Mutating a nanobody against a bacterial lipocalin-like protein

The target, a bacterial lipocalin-like domain-containing protein: MRVLLCALIAIASFAGEGFAQTMTLKDQLIGTWIYVSSTAKRDDGTPVPRPSLQGAVTYTADGRFHFITTSTNAPKYASSDSAKPSPEEAMAVASQSIAYTGTYTVDEGTKTIHVNIETSTFPNLVGAPNQRRIVSAISADEMKFTNPRTPAGVTLEIVWKRAK

The starting binder, a 121-residue nanobody: EVQLVESGGGTVQPGGSLRLSCEVSGTISGLTIFGWDRQAPGKQRELVATIERNGKTNYADSVKGRFAISRDKDKNTVYLEMNNLKPEDTAVYYCDVYRYFRPNFLPRESWGQGTQVTVSS

Backbone model:
Amino acid sequence: MRVLLCALIAIASFAGEGFAQTMTLKDQLIGTWIYVSSTAKRDDGTPVPRPSLQGAVTYTADGRFHFITTSTNAPKYASSDSAKPSPEEAMAVASQSIAYTGTYTVDEGTKTIHVNIETSTFPNLVGAPNQRRIVSAISADEMKFTNPRTPAGVTLEIVWKRAK
Amino acid sequence: EVQLVESGGGTVQPGGSLRLSCEVSGTISGLTIFGWDRQAPGKQRELVATIERNGKTNYADSVKGRFAISRDKDKNTVYLEMNNLKPEDTAVYYCDVYRYFRPNFLPRESWGQGTQVTVSS
């Protein structure tokens, strides 16, 4: 029995599947994921246009996470002096980024990541209840999760690829 | 606030062409995505085409290869070139703009009063 199992696991085409079958969702999540794309849909299936984004999320083994995305459409400040942006420039740039960090846990049965946001560029997220992400797909190289349906009746799905 | 005024609609025969225009005025800073929706009688409103501020475009499958969206930043005008029009393209066409307050938050959407496009023999 062990010889048969070792032979099946040692086959290169099977090693990835055997590895995934023995790993928890938390184990698969650990590391850094690079933003690929997102889609948003209303309850009736109607798409909501999404801006071009860039960013990453990192999950650590000790239960911490770090998240940042920015819009690739964000204008540069007119001055390279960080002390000189106009209020309008500052608002436009700030509204095109979001970053937060904190702790996470994983519910393996529901494939759900629960986060507690401790620090955020949008302060209203700090300590906010029900911050969770539902993992709909995960492999060695790709991960997809959805945010729960918002009060506006829109579901957001984000596609990530593992950083090299 | 943002004001949107559509023009360029009309009646054409199947296979014909139209160019829709949308003049955008008011508070334009912070607009991220510009687009066109349409609504045919008795049907749900559908997204037809979008253009991001950086020029990236997206199209509904039903119009790919036939419609082209573009934007003139100097005139603050969004265009929809519609070619090889079909009876199923008959609808009221609405110019839309989207303002994102955060990349992962929902946008604030604004749209105009619409312009009628009718494709009939």

The site on the target included a loop from Arg42 to Ser52, strand residues Leu53 and Thr69 to Ser71, and the loop residues Thr72 and Asn73. It also took in Ser95 to Ile98, Phe122, Leu125 and Thr150 to Ala152. The binder approached it with its three variable loops, CDR1, CDR2 and CDR3, and some framework residues. Numbering is sequential along each chain and follows no antibody scheme.

Every structure here, and every gain, loss or tie, was a computational estimate, with nothing measured. Each mutant was made from the best design up to that point, called the baseline, and compared with it.

1. According to the prediction, the mutant with glutamate 52 to histidine in CDR2 and proline 103 to leucine in CDR3 bound far worse than the baseline. Glu52 had hydrogen-bonded to target Ser52 and Asn73, while Pro103 had rested against target Leu53 and Gln96 to Ile98. The mutant could not be placed reliably, so neither mutation could be singled out.

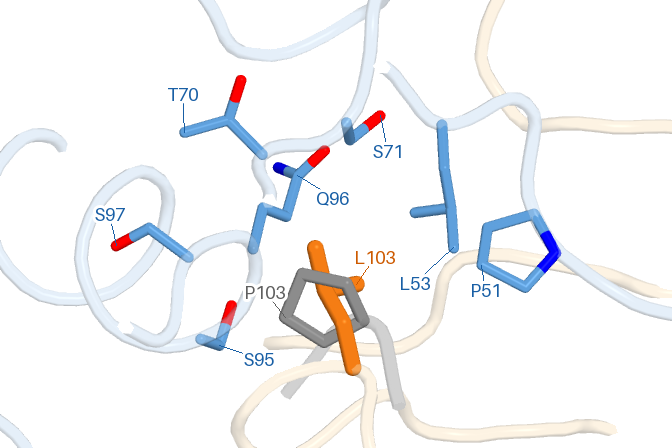
Proline 103 to leucine near target Leu53, Gln96 and Ser97, with the old side chain gray, the new one orange and target residues blue. The close-ups each come from a single predicted structure, whose polar contacts are dashed; the text follows the consensus of the predictions, so the two can differ.

2. When isoleucine 33 to arginine was put into CDR1, predicted affinity fell steeply. Ile33 had lain against target Pro49, Arg50 and Pro51, and no dependable pose emerged without it. A long, positive side chain probably suited neither the nonpolar proline rings nor the neighbouring arginine.

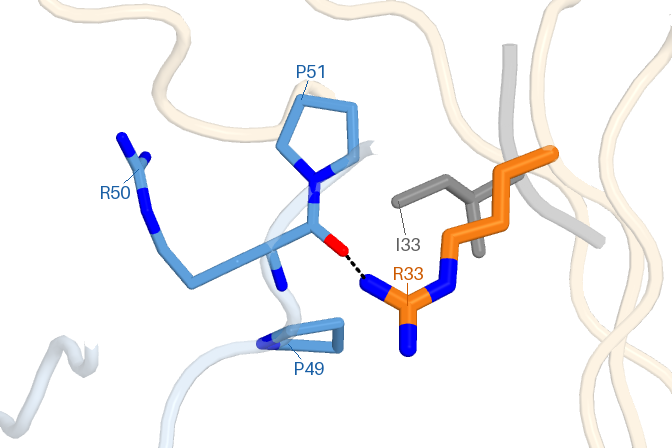
Isoleucine 33 to arginine beside target Pro49, Arg50 and Pro51.

3. With glutamate 52 to leucine and arginine 53 to phenylalanine, the modelled interface was likely far worse than the baseline's. Both old residues had contacted target Asn73, and the mutant's position was uncertain. Leucine cannot make glutamate's side-chain hydrogen bonds, a plausible cost, although the phenylalanine may also have contributed.

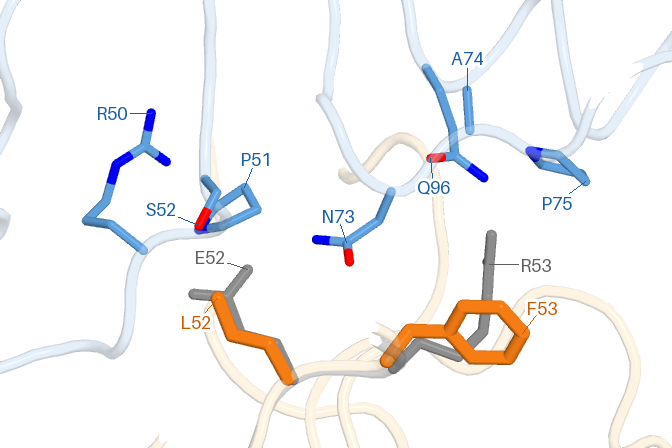
Glutamate 52 to leucine and arginine 53 to phenylalanine, laid onto the earlier pose near target Pro51, Ser52 and Asn73.

4. The mutant with isoleucine 33 to histidine and arginine 53 to tyrosine was predicted to bind far worse. The old residues had touched target Pro49 to Pro51 and Asn73 respectively, and no trustworthy pose replaced that arrangement. As in mutant 2, a polar group at position 33 may have suited the prolines poorly, but its effect was not isolated.

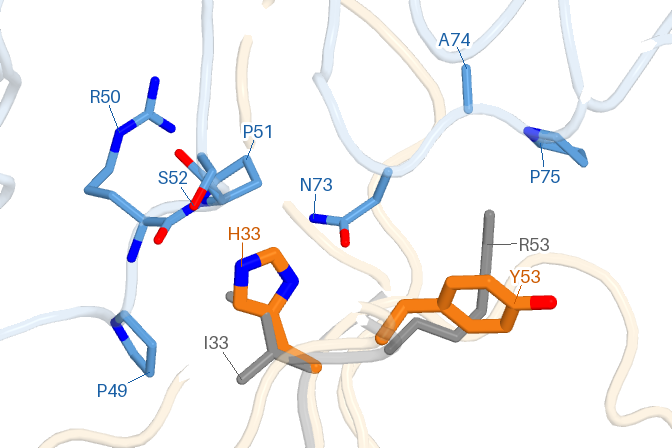
Isoleucine 33 to histidine and arginine 53 to tyrosine, laid onto the earlier pose near target Pro49, Pro51 and Asn73.

5. When arginine 53 to serine went in alone, predicted affinity held about level. Arg53 had leaned on target Asn73, whereas serine made no consistent contact. The arginine side chain therefore seemed dispensable, though that did not show that an aromatic ring would fit. The baseline was unchanged.

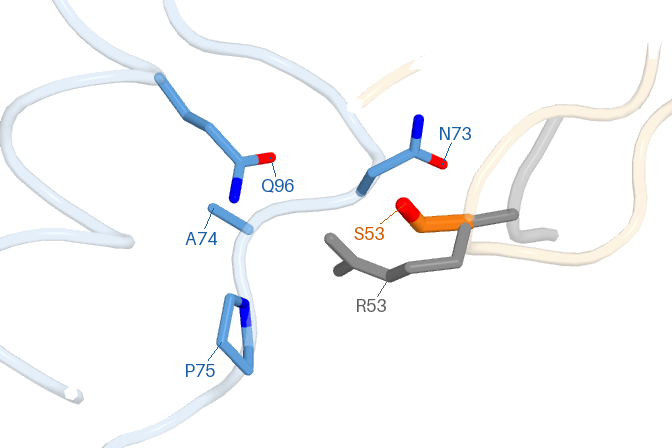
Arginine 53 to serine near target Asn73, Ala74 and Pro75.

6. Arginine 102 to alanine with phenylalanine 105 to leucine, both in CDR3, gave a better modelled interface. Arg102 had touched target Ile98; alanine lay against both Ser97 and Ile98 and made a backbone-to-backbone hydrogen bond with target Ser95. Position 105 left target Phe122 and bonded through its backbone to target Arg50, a bond that binder Pro103 lost. Smaller side chains may have let the loop settle differently. This pair became the baseline.

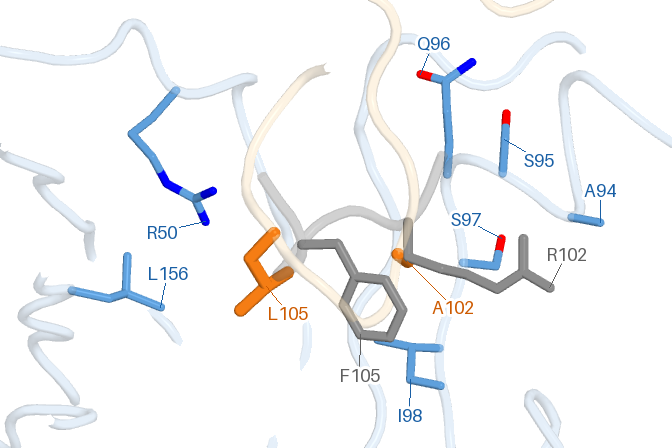
Arginine 102 to alanine and phenylalanine 105 to leucine among target Arg50, Ser95, Ser97 and Ile98.

7. According to the prediction, phenylalanine 101 to serine with leucine 106 to glutamate in CDR3 bound better. Serine gave up the phenylalanine's contact with target Ser95. Leu106 had only grazed target Arg50 and Val154, but glutamate hydrogen-bonded to target Asn147 and lay against Thr150. A carboxylate plausibly suited these polar neighbours, although neither mutation was tested alone. Both were carried forward.

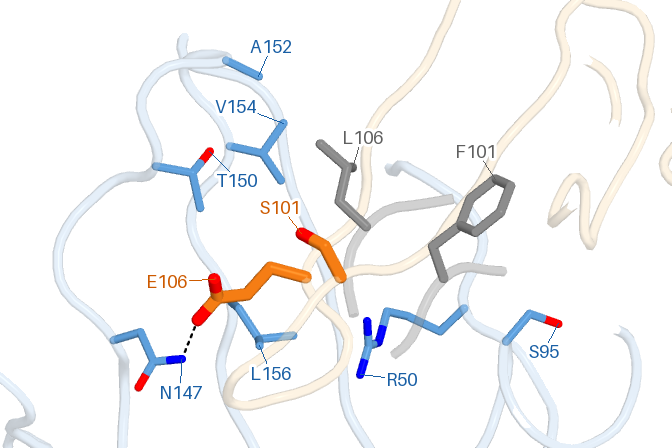
Leucine 106 to glutamate and phenylalanine 101 to serine near target Arg50, Ser95, Asn147 and Thr150.

8. When arginine 53 to isoleucine and glutamate 109 to arginine were introduced, predicted affinity fell. Position 53 lost the contact it now had with target Ala92. In CDR3, Glu109 had formed a salt bridge with target Arg42, and the mutation put two positive charges together instead. Since position 53 had earlier tolerated serine, repulsion was the likelier cause.

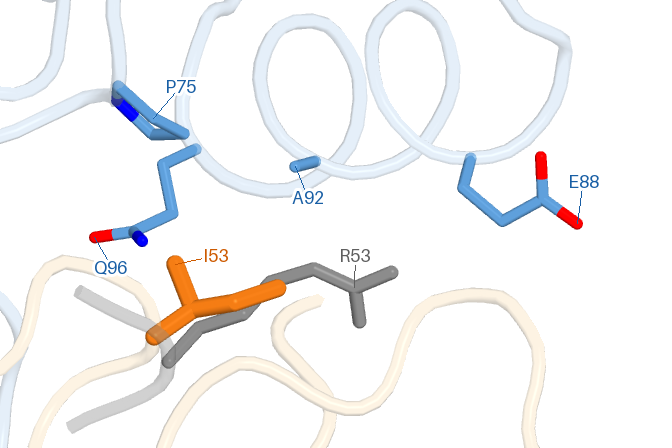
Arginine 53 to isoleucine near target Pro75, Ala92 and Gln96.

9. With proline 103 to serine, the modelled interface was likely worse than the baseline's. Proline had contacted the target's Tyr100 and Leu125, while serine touched target Phe122. The pose shifted, and the binder's Tyr100 and Leu105 lost hydrogen bonds to target Pro49 and Arg50. Proline's rigid ring may have been holding CDR3 in shape.

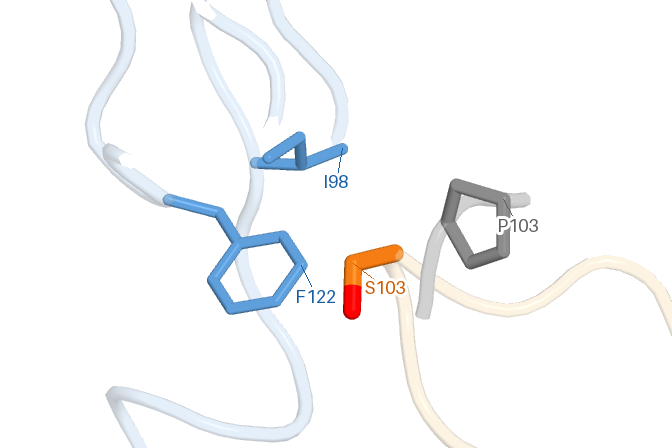
Proline 103 to serine near target Ile98 and Phe122, with the old binder laid onto the new pose.

10. The mutant with glycine 30 to serine in CDR1 and threonine 50 to arginine in CDR2 was predicted to bind far worse. Ser30 met target Ala92 and Gln96, where glycine had only brushed Met91 and Ser95. Thr50 had sat against target Pro49, which arginine scarcely reached. That weakened packing may have mattered, as may the loss of glycine's flexibility.

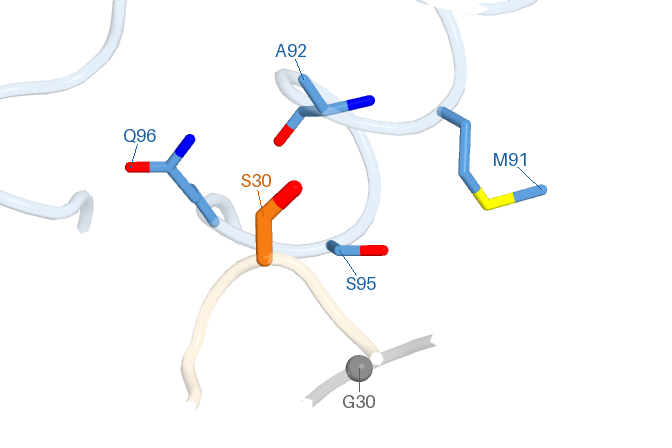
Glycine 30 to serine near target Met91, Ala92, Ser95 and Gln96, with the old binder laid onto the new pose.

11. When alanine 102 to arginine restored the starting residue, predicted affinity dropped. Alanine had nestled against target Ile98, Phe122 and Leu125. Arginine kept the first two, lost Leu125 and hydrogen-bonded to the backbone of target Ala94. The extra bond apparently did not pay for placing a large, charged group on a hydrophobic patch.

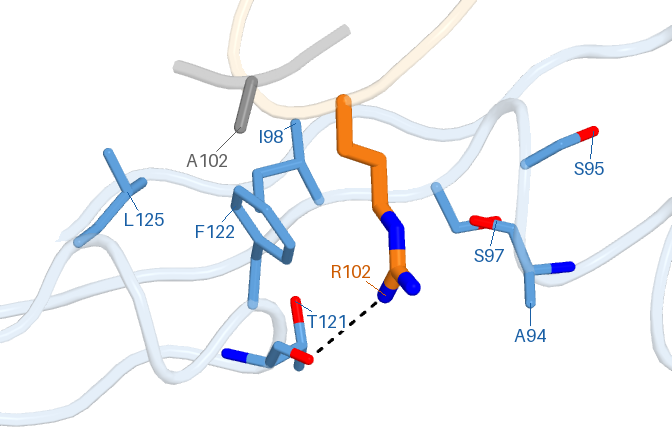
Alanine 102 to arginine beside target Ala94, Ile98, Phe122 and Leu125.

12. Tyrosine 98 to phenylalanine with tyrosine 100 to lysine, both in CDR3, gave a far worse predicted interface, with no reliable pose. Tyr98 had covered target Val48 and Pro49. The binder's Tyr100 had lain along target Pro49 to Pro51 and hydrogen-bonded to the Pro49 backbone. Lysine, trading a ring for a charge near target Arg50, was the more drastic change and the likelier cause.

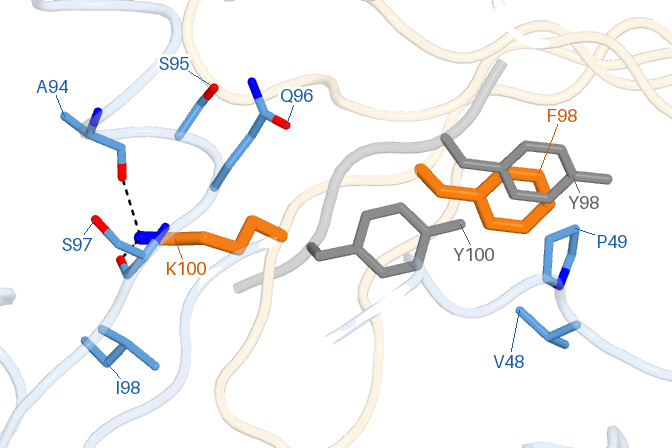
Tyrosine 100 to lysine and tyrosine 98 to phenylalanine, with target Val48, Pro49 and Gln96.

13. According to the prediction, leucine 105 to tryptophan bound better than the baseline. Tryptophan kept the backbone bond to target Arg50 and the contacts with Leu53, Gln96 and Ile98. It also reached target Thr70, Ser71 and Ser97 and hydrogen-bonded to Thr69. The indole probably filled this space more completely while offering an NH group that leucine's side chain lacks. This mutant became the baseline.

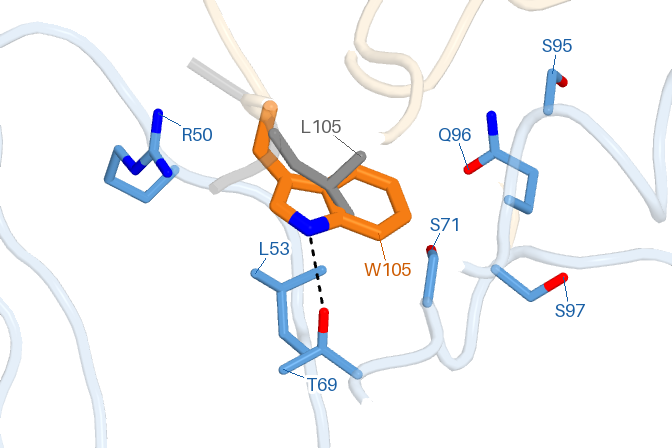
Leucine 105 to tryptophan among target Arg50, Leu53, Thr69, Ser71 and Gln96.

14. When tyrosine 100 to leucine was put into the binder, predicted affinity fell sharply. Leucine still touched target Pro51, but the hydrogen bonds to the target's Pro49 backbone and Gln96 disappeared. Together with mutant 12, this suggested that the position needed tyrosine's ring and hydroxyl, beyond hydrophobicity alone.

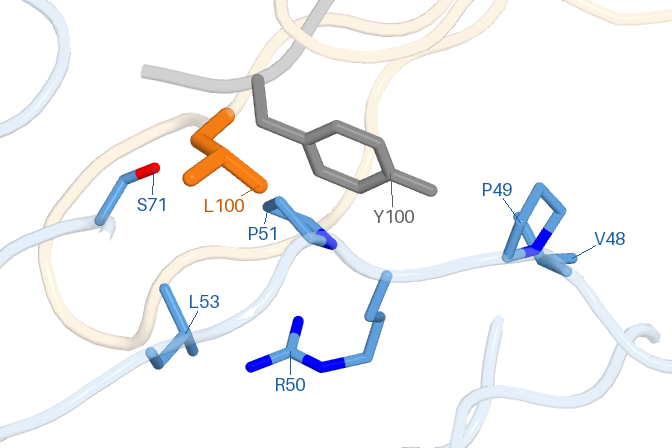
Tyrosine 100 to leucine beside target Pro49, Arg50 and Pro51.

15. With asparagine 54 to glutamine in CDR2 and proline 103 to arginine, the modelled interface was likely worse. The longer glutamine kept its backbone bond to target Asn73 but lost the hydrogen bond to Thr72. Proline had touched target Ile98, Phe122 and Leu125, whereas arginine touched only Phe122. Either loss could have explained the result.

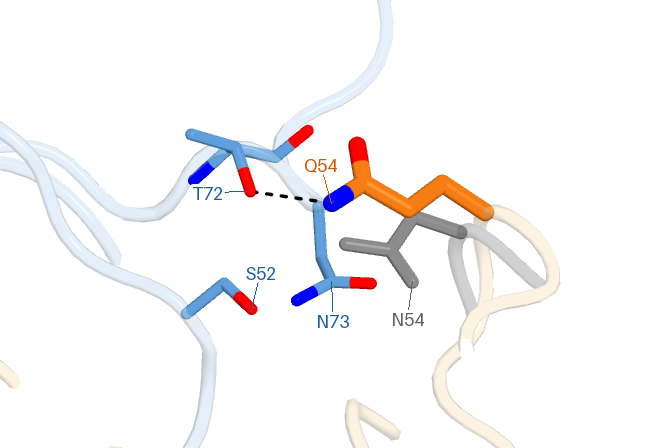
Asparagine 54 to glutamine near target Ser52, Thr72 and Asn73.

16. The mutant with glutamate 52 to leucine and lysine 56 to histidine in CDR2 was predicted to bind far worse. Leucine lost glutamate's hydrogen bonds to target Ser52 and Asn73 and its packing against Pro51, retaining only a glancing contact with Asn73. Lys56 had merely skimmed target Ser52, and histidine made no lasting contact, so position 52 was the stronger suspect.

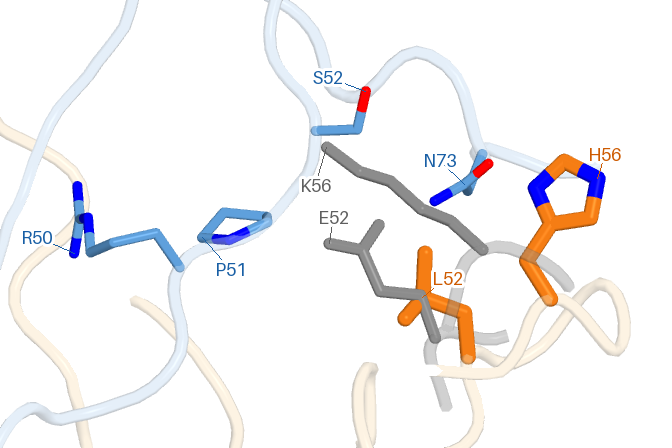
Glutamate 52 to leucine and lysine 56 to histidine near target Pro51, Ser52 and Asn73.

17. When tyrosine 98 to methionine was introduced, predicted affinity decreased. Both residues lay against target Pro49, so the contacts did not explain the difference. A flat aromatic ring may simply have suited proline better than a flexible chain.

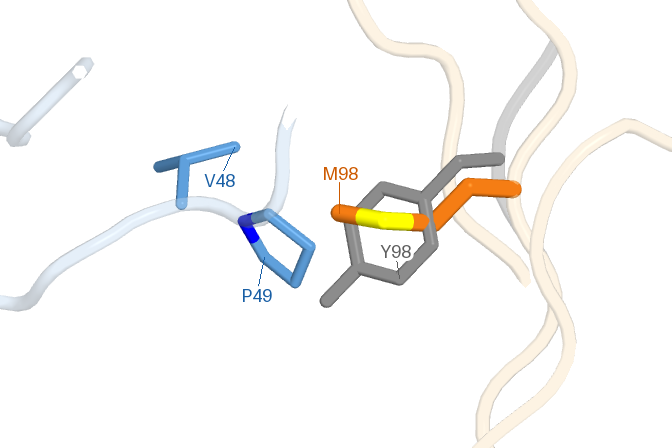
Tyrosine 98 to methionine beside target Val48 and Pro49.

The best design was mutant 13, which carried Ser101, Ala102, Trp105 and Glu106, all in CDR3. It was predicted to bind far better than the starting nanobody, although its modelled interface was only moderately confident.

Its sequence: EVQLVESGGGTVQPGGSLRLSCEVSGTISGLTIFGWDRQAPGKQRELVATIERNGKTNYADSVKGRFAISRDKDKNTVYLEMNNLKPEDTAVYYCDVYRYSAPNWEPRESWGQGTQVTVSS

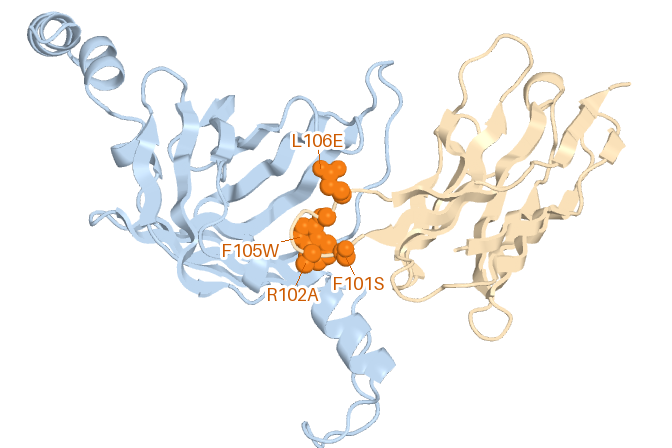
The final complex, with the target pale blue, the binder pale orange and the side chains that differ from the start as orange spheres.

For this target, the predictions favored covering the Pro49 to Pro51 stretch with uncharged and aromatic side chains, supplied by binder Ile33, Thr50, Tyr98 and Tyr100. They favored tryptophan at 105, reaching target Leu53, Thr69 and Ile98, and compact Ala102 and Pro103 at the patch formed by target Ile98, Phe122 and Leu125.

Polar partners appeared to suit the rest, though the evidence came from paired mutations: binder Glu52 for target Ser52 and Asn73, Asn54 for target Thr72, Glu106 for target Thr150 and Ala152, and Glu109 for target Arg42. Binder position 53 tolerated serine, and Ser101 accompanied a predicted gain.

The predictions argued against positive charge beside the target's prolines, on its hydrophobic patch or opposite its Arg42. They also disfavored replacing binder Glu52 or Pro103, or giving up the aromatic rings at 98 and 100.